Antibody Fv variants against the Haloarculaceae Rpo operon protein

The target is the Rpo operon protein from Haloarculaceae: MEYEAVLDFAYDDSDSAALIEGSVAQEIAEIEGDRTRARLDRDGDTLSITIAAADPVALRAGMTTWTTLVEVAERAGGV

The starting Fv, with heavy (HC) and light (LC) chains each numbered sequentially: VH: QVQLVQSGAEVKKPGASVKVSCKAFGYLFLIAPIHWVRQAPGQGLEWVGWIKPISGDTNYAQKFQGRVTMTRDTSISTAYMELSRLRSDDTAVYYCARRGLNIEALGIWGQGTMVTVSS VL: DIQMTQSPSSVSASVGDRVTIACRASESIDGLLNWYQQRPGKAPQLLIYAADTLESGVPSRFSGSGSGTDFTLTINSLQPEDFATYYCQQTYDDSWTFGGGTKLEIK

Folding the sequences together gives this model.
Amino acid sequence: MEYEAVLDFAYDDSDSAALIEGSVAQEIAEIEGDRTRARLDRDGDTLSITIAAADPVALRAGMTTWTTLVEVAERAGGV
Amino acid sequence: QVQLVQSGAEVKKPGASVKVSCKAFGYLFLIAPIHWVRQAPGQGLEWVGWIKPISGDTNYAQKFQGRVTMTRDTSISTAYMELSRLRSDDTAVYYCARRGLNIEALGIWGQGTMVTVSS
Amino acid sequence: DIQMTQSPSSVSASVGDRVTIACRASESIDGLLNWYQQRPGKAPQLLIYAADTLESGVPSRFSGSGSGTDFTLTINSLQPEDFATYYCQQTYDDSWTFGGGTKLEIK
């Protein structure tokens, strides 16, 4: 896929980052499709989401969707 | 299966208000904006606006500013559009539609709600 | 708002024909243009997004092209189910707008 973005989310500690990682990982299959892929990585207290997309429109939509999903997870986890 | 199910047809008098509902099934309601699009009989599609279910933030087409209010109830996965001070030219089918999760386009549409405004 | 002008407003064609529908934006929208098909009595359905990318399940006889202000939808080898109204739509700015529609009728 030709287009890529990386979203970084920093937390106070690694337990918070791990909580968010686990919550959003459950939704990867539902969000991915023929036009996008996503990969989660965590380095200590920073969660990174790499979004790859076939075109710029899919990339923009994916970035918004993943940002929203992280916000939902943060609200649910009290982070 | 992902779907949007809208409330039934409405008949209103000029000056009244109407509130159309759009219930989401089969996906995480908070994840993507819900758009509203209307179509007067024999006419084209007209974008009314959107609401982001997670925040309640809205964006309305200029033509509807001051007359439209979009809300949601996250506990029942339902979006609403209320149009006030109705006129006969508000007679239309009102659709809700969800923005794609990975595309800037309206891929999932409700069945439409006919709103008729007549004396 | 960005105005979207479609032409023609209607076209008569036969099964098997090639049909081209034009959409023009009042200012550049890059490639941020979608096409929808609406059959009588039905909700619209997404056909093409990002000017040229087919939505999943859309037959390959549909294609889109263009960038900037001038866009086209092409239907190769028209089928009976293709007689419908087609709308273009821009997503370039915050206020989305549709074209006026092109009704495709059987000749």

All structures and binding effects here are computed rather than measured, and they may be mistaken.

Step 1 is HC L28N; relative to the starting design, predicted binding deteriorates sharply. The CDR-H1 leucine only grazes target L69, yet with asparagine the Fv has no reliable placement. So small a contact does not explain the loss.

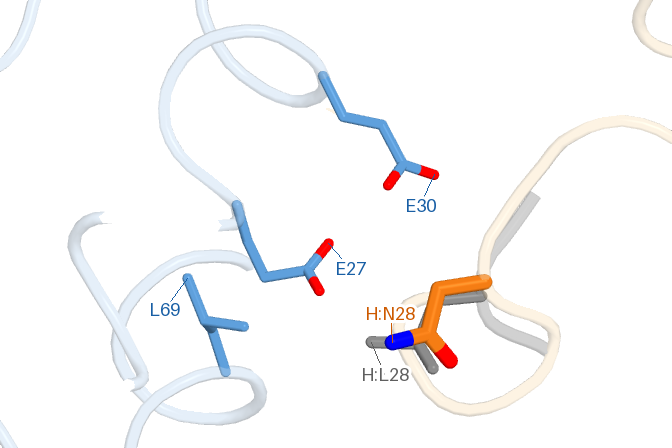
HC L28N near target E27, E30 and L69, with the old side chain gray, the new one orange and target residues blue. These views use one predicted model apiece and draw its polar contacts as dashes; only those that persist from model to model count as bonds in the text.

In step 2, HC L101V greatly weakens the modeled association relative to the running best. This CDR-H3 leucine rests against target I31 and makes a backbone hydrogen bond to target T65. Valine leaves the complex uncertain, perhaps because a shorter, beta-branched side chain fits the loop poorly.

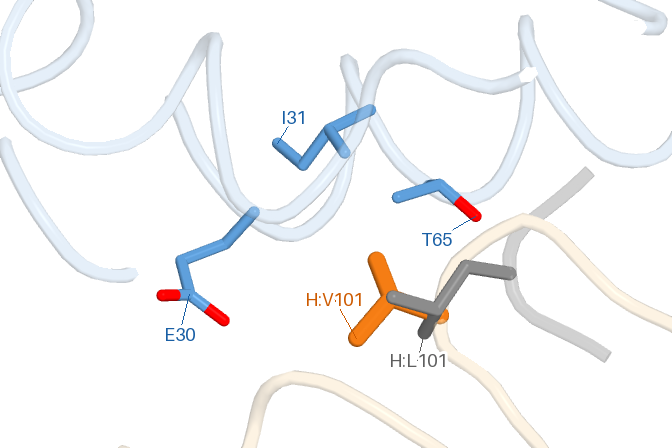
HC L101V with target E30, I31 and T65.

Step 3 combines HC I54V, HC L101V and LC T91V, which per the model probably lower affinity a great deal. HC I54 in CDR-H2 lies along target helix residues T68, E71, V72 and R75, while LC T91 in CDR-L3 has no lasting contact. The variant cannot be placed reliably, and HC L101V, already damaging alone, could account for that.

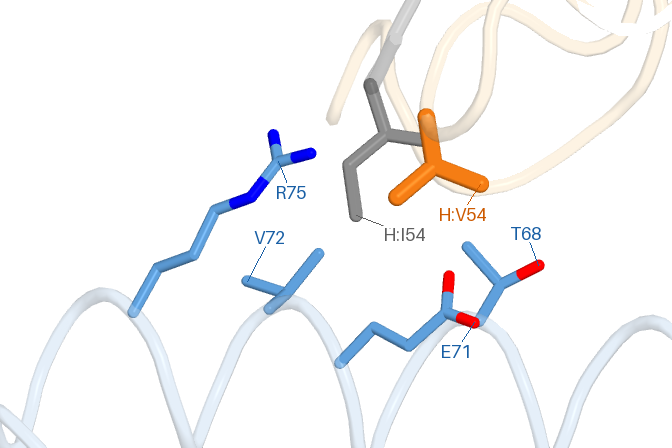
HC I54V with target T68, E71, V72 and R75.

For step 4, the modeled complex suggests that HC L30K leaves binding about the same. Both CDR-H1 side chains touch target V72, lysine presumably through its hydrocarbon stem, and HC L28 now joins them there. The mutation is not kept.

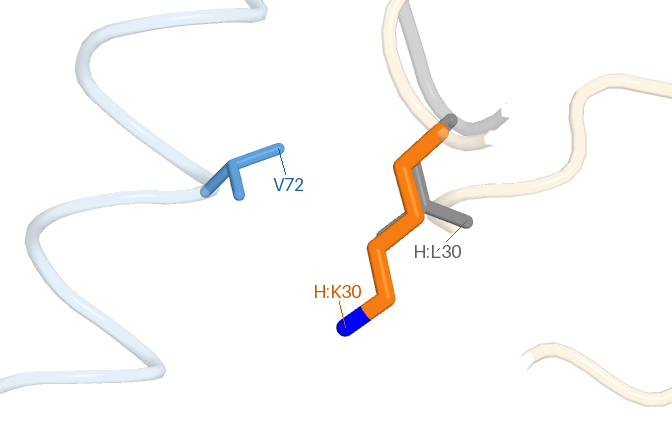
HC L30K with target V72.

In step 5, HC I31V, HC N102I and LC T91N appear to impair predicted binding severely. HC I31 in CDR-H1 covers target T65, T68 and L69, and HC N102 in CDR-H3 hydrogen-bonds to target T36. Trimming the first and making the second nonpolar could each matter, but no dependable complex emerges and the three effects cannot be separated.

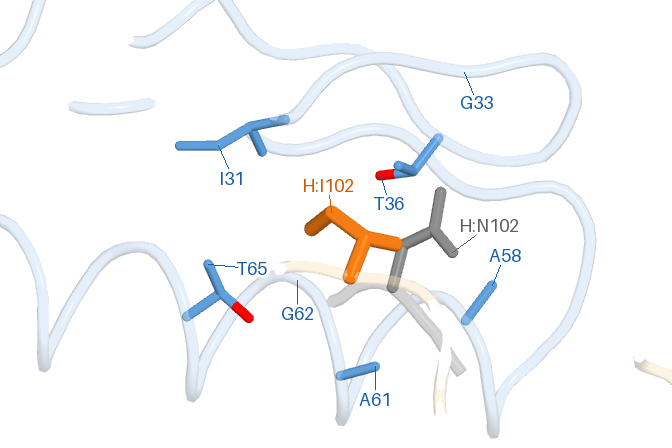
HC N102I with target residues including I31, T36 and T65.

Here is the call for step 6, HC L101M, I103F and E104W: predicted binding is far down. In the running best, HC I103 skims target A61, and HC E104 touches target V57 and forms a salt bridge with target R60. The variant has no trustworthy pose; lost charge, added aromatic bulk in CDR-H3 and replacement of HC L101 are all possible causes.

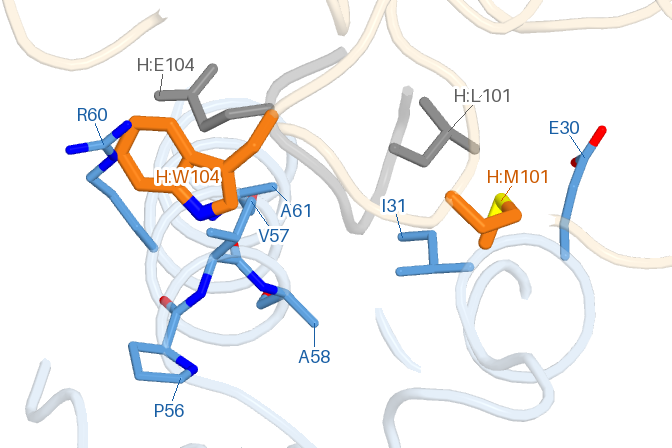
HC L101M and E104W, overlaid on the earlier pose, with target residues including I31, V57 and R60.

Step 7 is HC N102Y; relative to the running best, computed binding deteriorates. Asparagine both touches and hydrogen-bonds to target T36, on a strand, whereas tyrosine gives no settled arrangement. The ring may be too large for this spot.

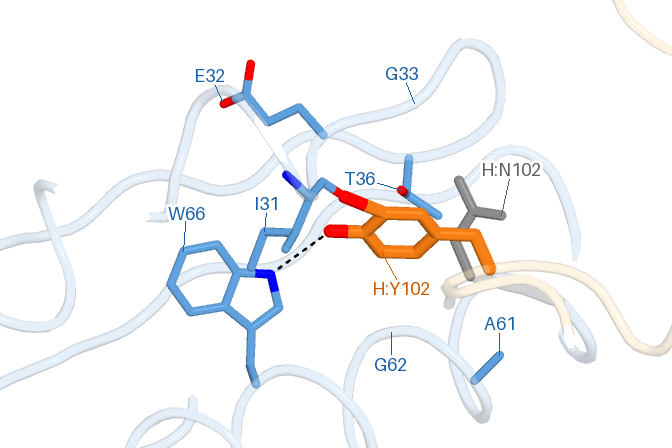
HC N102Y with target residues including I31, T36 and W66.

In step 8, LC L32M barely alters the predicted association. Methionine meets target V57 from CDR-L1 just as leucine does, an exchange of similarly sized hydrophobic groups with no new partner. The starting design remains the running best.

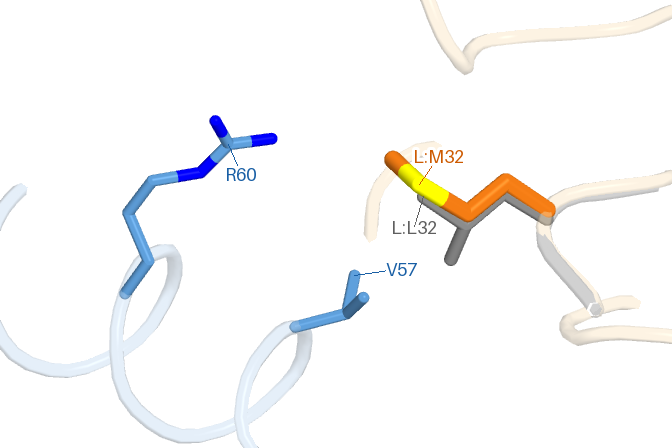
LC L32M with target V57 and R60, the old binder overlaid on the new pose.

Per the model, LC L32F in step 9 probably boosts affinity. Phenylalanine keeps target V57 and also reaches target P56 and R60, suggesting that a broad ring covers this helical surface more fully than leucine or methionine. LC Y92 gains a backbone hydrogen bond to target R60, while HC N102 loses its bond to target T36. This becomes the running best.

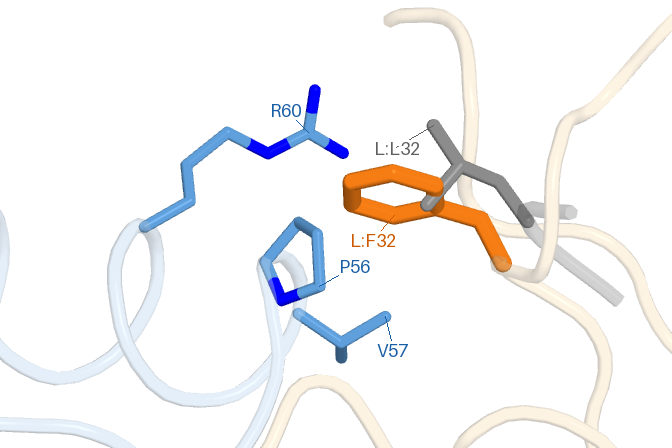
LC L32F with target P56, V57 and R60.

For step 10, the modeled complex suggests that HC I54L, L101H and N102D together loosen binding. Leucine gives up target T68, while histidine keeps the backbone bond to target T65 and touches target I31. Aspartate sits against target R35 and T36 but loses asparagine's hydrogen bond to the backbone of target I31, plausibly because its side chain lacks a donor. LC F32 also slips off target P56, so no single cause stands out.

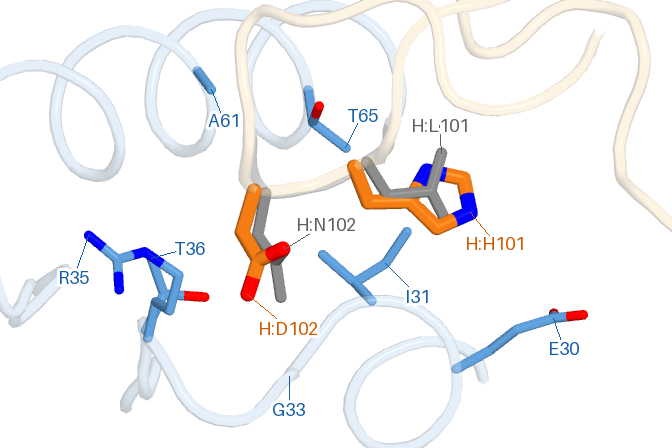
HC N102D and L101H with target residues including I31, R35, T36 and T65.

In step 11, HC R99K, HC L101D and LC F32R appear to impair modeled binding heavily. Beforehand, HC R99 in CDR-H3 hydrogen-bonds to target T65 and the backbone of target A61, HC L101 has its backbone bond, and LC F32 covers target P56, V57 and R60. Afterward the placement is unresolved. Putting charges at two hydrophobic positions is a plausible cause, though not an isolated one.

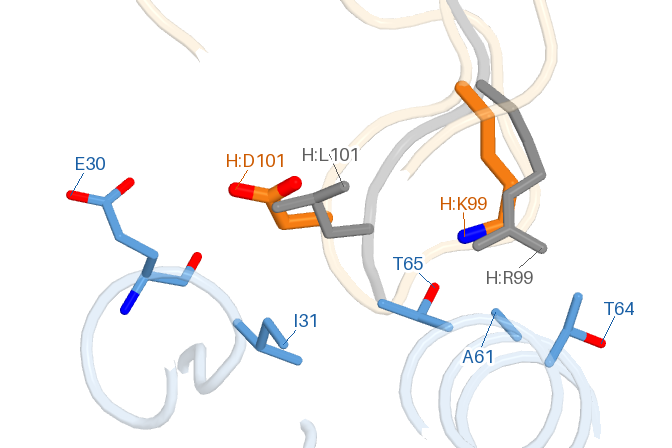
HC L101D and R99K, overlaid on the earlier pose, with target residues including I31, A61 and T65.

The call for step 12, HC R99E, is that predicted binding is up. Glutamate gives up arginine's bonds and makes no persistent target contact. Elsewhere, HC N102 gains a backbone hydrogen bond to target T65, HC T74 bonds to target R75, and HC L30 moves from target V72 to R75. HC I31 loses target T65 and HC I54 loses target T68. The benefit may be indirect, as these trades do not clearly explain it. The mutation is carried forward.

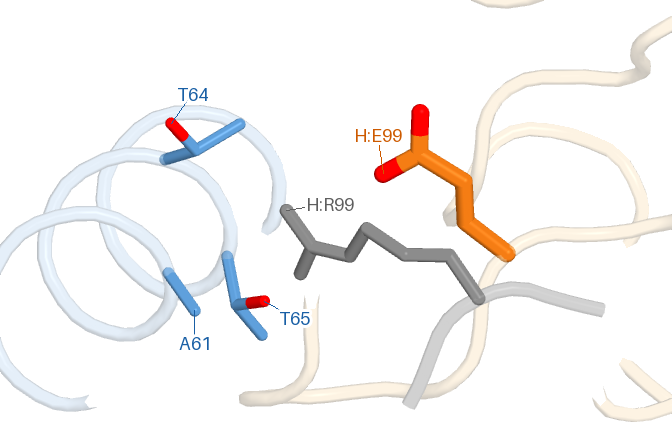
HC R99E with target A61, T64 and T65.

Step 13 is HC I54V alone; relative to the running best, predicted binding is essentially unchanged. Valine retains target E71 and V72 and trades packing against target R75 for a backbone hydrogen bond to it, while HC L30 returns to target V72. Isoleucine's extra carbon seems dispensable, but the running best stays as it is.

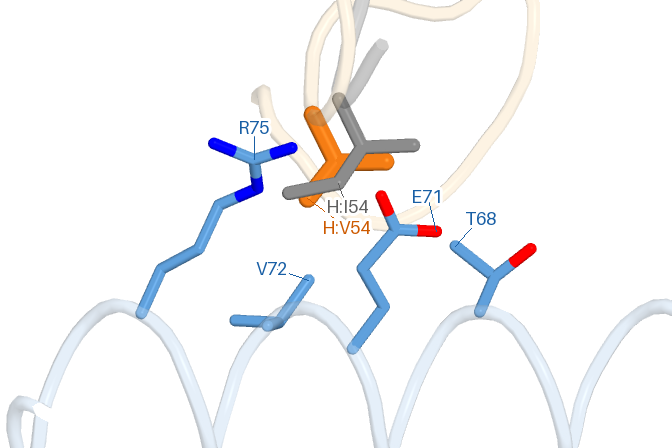
HC I54V with target T68, E71, V72 and R75.

In step 14, LC T53N leaves the computed association much as it is. Threonine in CDR-L2 only brushes target R35, and asparagine lies more fully against it. Closer contact with this loop arginine brings no evident gain, and the mutation is set aside.

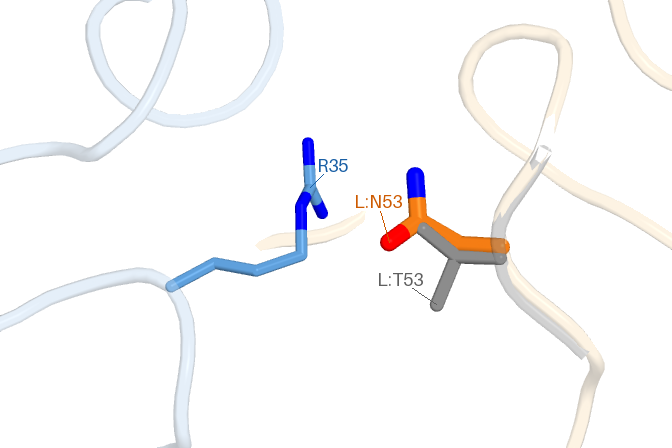
LC T53N with target R35.

Per the model, LC Y49W in step 15 probably does not alter affinity. The framework tyrosine leans on target R35, and tryptophan extends that contact to target V57 and A58. Either aromatic seems to serve, and tyrosine stays.

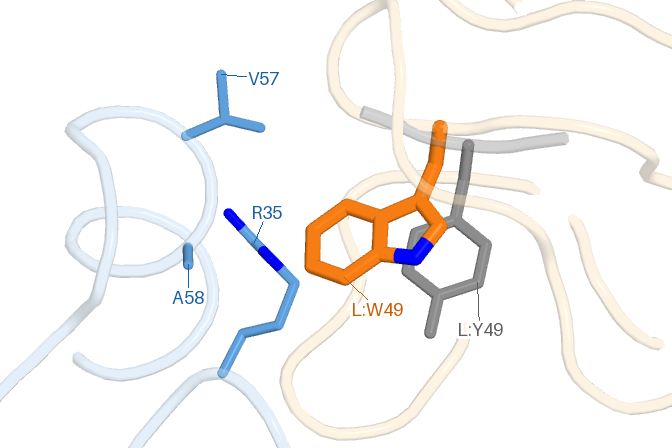
LC Y49W with target R35, V57 and A58.

For step 16, the modeled complex suggests that HC L28N, I54V and I103S together tighten binding. Asparagine largely withdraws from target V72, valine again makes its backbone bond to target R75, and serine lightly touches target R35 and V57 as well as A61. HC L101 and N102 gain backbone hydrogen bonds to target T65 and R35, respectively. HC L30 shifts from target R75 to V72, and target R75 loses both its bond with HC T74 and a close approach to the like-charged HC R72.

A smaller residue at HC 103 may let CDR-H3 settle, but no variant isolates it. HC L28N, so costly in step 1, is tolerated in this setting. All three mutations enter the running best.

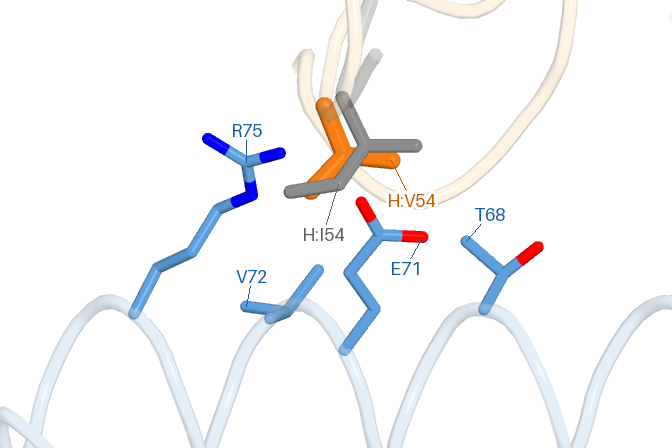
HC I54V beside target T68, E71, V72 and R75.

In step 17, HC S103I, HC E104N and LC Y49P appear to impair predicted binding. Isoleucine stays at the edge of contact, asparagine reduces the salt bridge with target R60 to a hydrogen bond, and proline loses tyrosine's contact with target R35. CDR-H3 also exchanges its newly gained backbone bonds for other contacts. Any of these could contribute, and none of the mutations is kept.

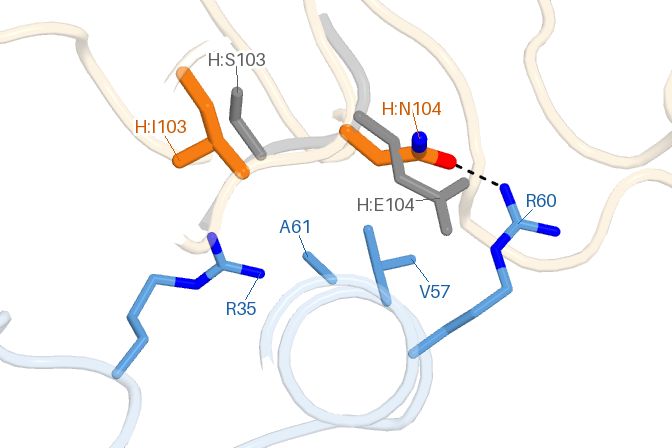
HC E104N and S103I with target R35, V57, R60 and A61.

Here is the call for step 18, LC A50L: predicted binding is far down. Alanine in CDR-L2 sits against target V57; leucine keeps that contact and adds packing and a backbone hydrogen bond with target R35, which also bonds to LC T53. However, LC Y49 and HC N102 lose their hold on target R35, the latter turning to target T36 and T65, and HC L101 loses its backbone bond. The added bulk may displace a more favorable arrangement.

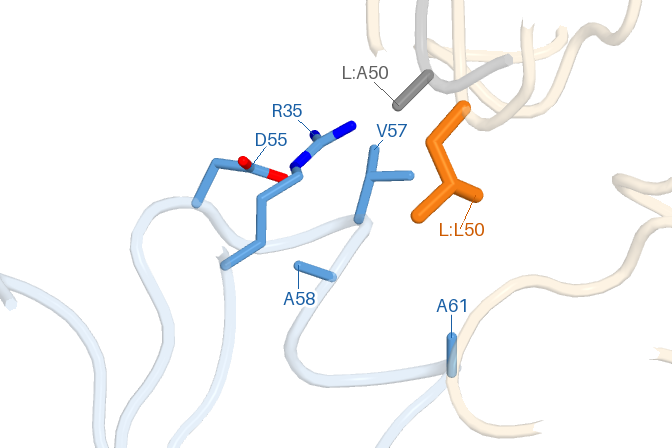
LC A50L with target R35, D55, V57, A58 and A61.

The best design overall comes from step 16 and is predicted to bind far better than the start. It carries HC L28N, I54V, R99E and I103S with LC L32F: VH: QVQLVQSGAEVKKPGASVKVSCKAFGYNFLIAPIHWVRQAPGQGLEWVGWIKPVSGDTNYAQKFQGRVTMTRDTSISTAYMELSRLRSDDTAVYYCAREGLNSEALGIWGQGTMVTVSS VL: DIQMTQSPSSVSASVGDRVTIACRASESIDGFLNWYQQRPGKAPQLLIYAADTLESGVPSRFSGSGSGTDFTLTINSLQPEDFATYYCQQTYDDSWTFGGGTKLEIK

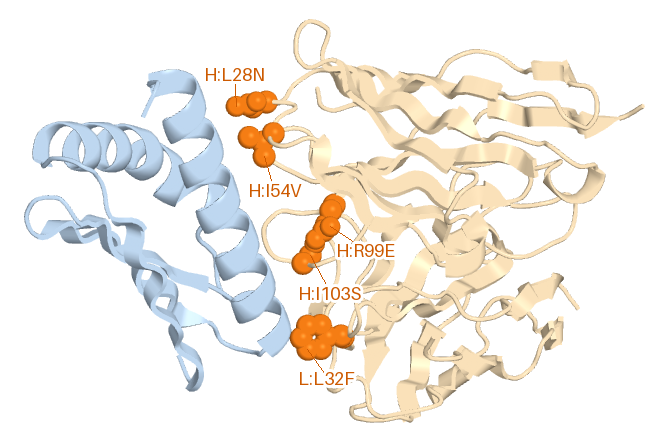
The final complex, with the target pale blue, the binder pale orange and side chains that differ from the start as orange spheres.

The predictions favor covering target P56, V57 and R60 with phenylalanine at LC 32 and pairing target R60 with glutamate at HC 104, supported by backbone bonds from LC T91 and Y92. Nearby, they favor a small residue at LC 50 against target V57 and an aromatic at LC 49 against target R35. Target L69, E71 and V72 take aliphatic contacts from HC 30, 31 and 54, with lysine tolerated at HC 30 and either isoleucine or valine at HC 54.

In CDR-H3, the preferred residues are leucine at HC 101 against target T65 and asparagine at HC 102 bonding to target I31 and R35. Glutamate outranks arginine at HC 99 despite making no lasting contact, while serine at HC 103 and asparagine at HC 28 have support only in combination. The clearest mutations to avoid are HC L101V, HC N102Y, LC A50L and, in the starting background, HC L28N. Extra contact around target R35 does not by itself improve predicted binding.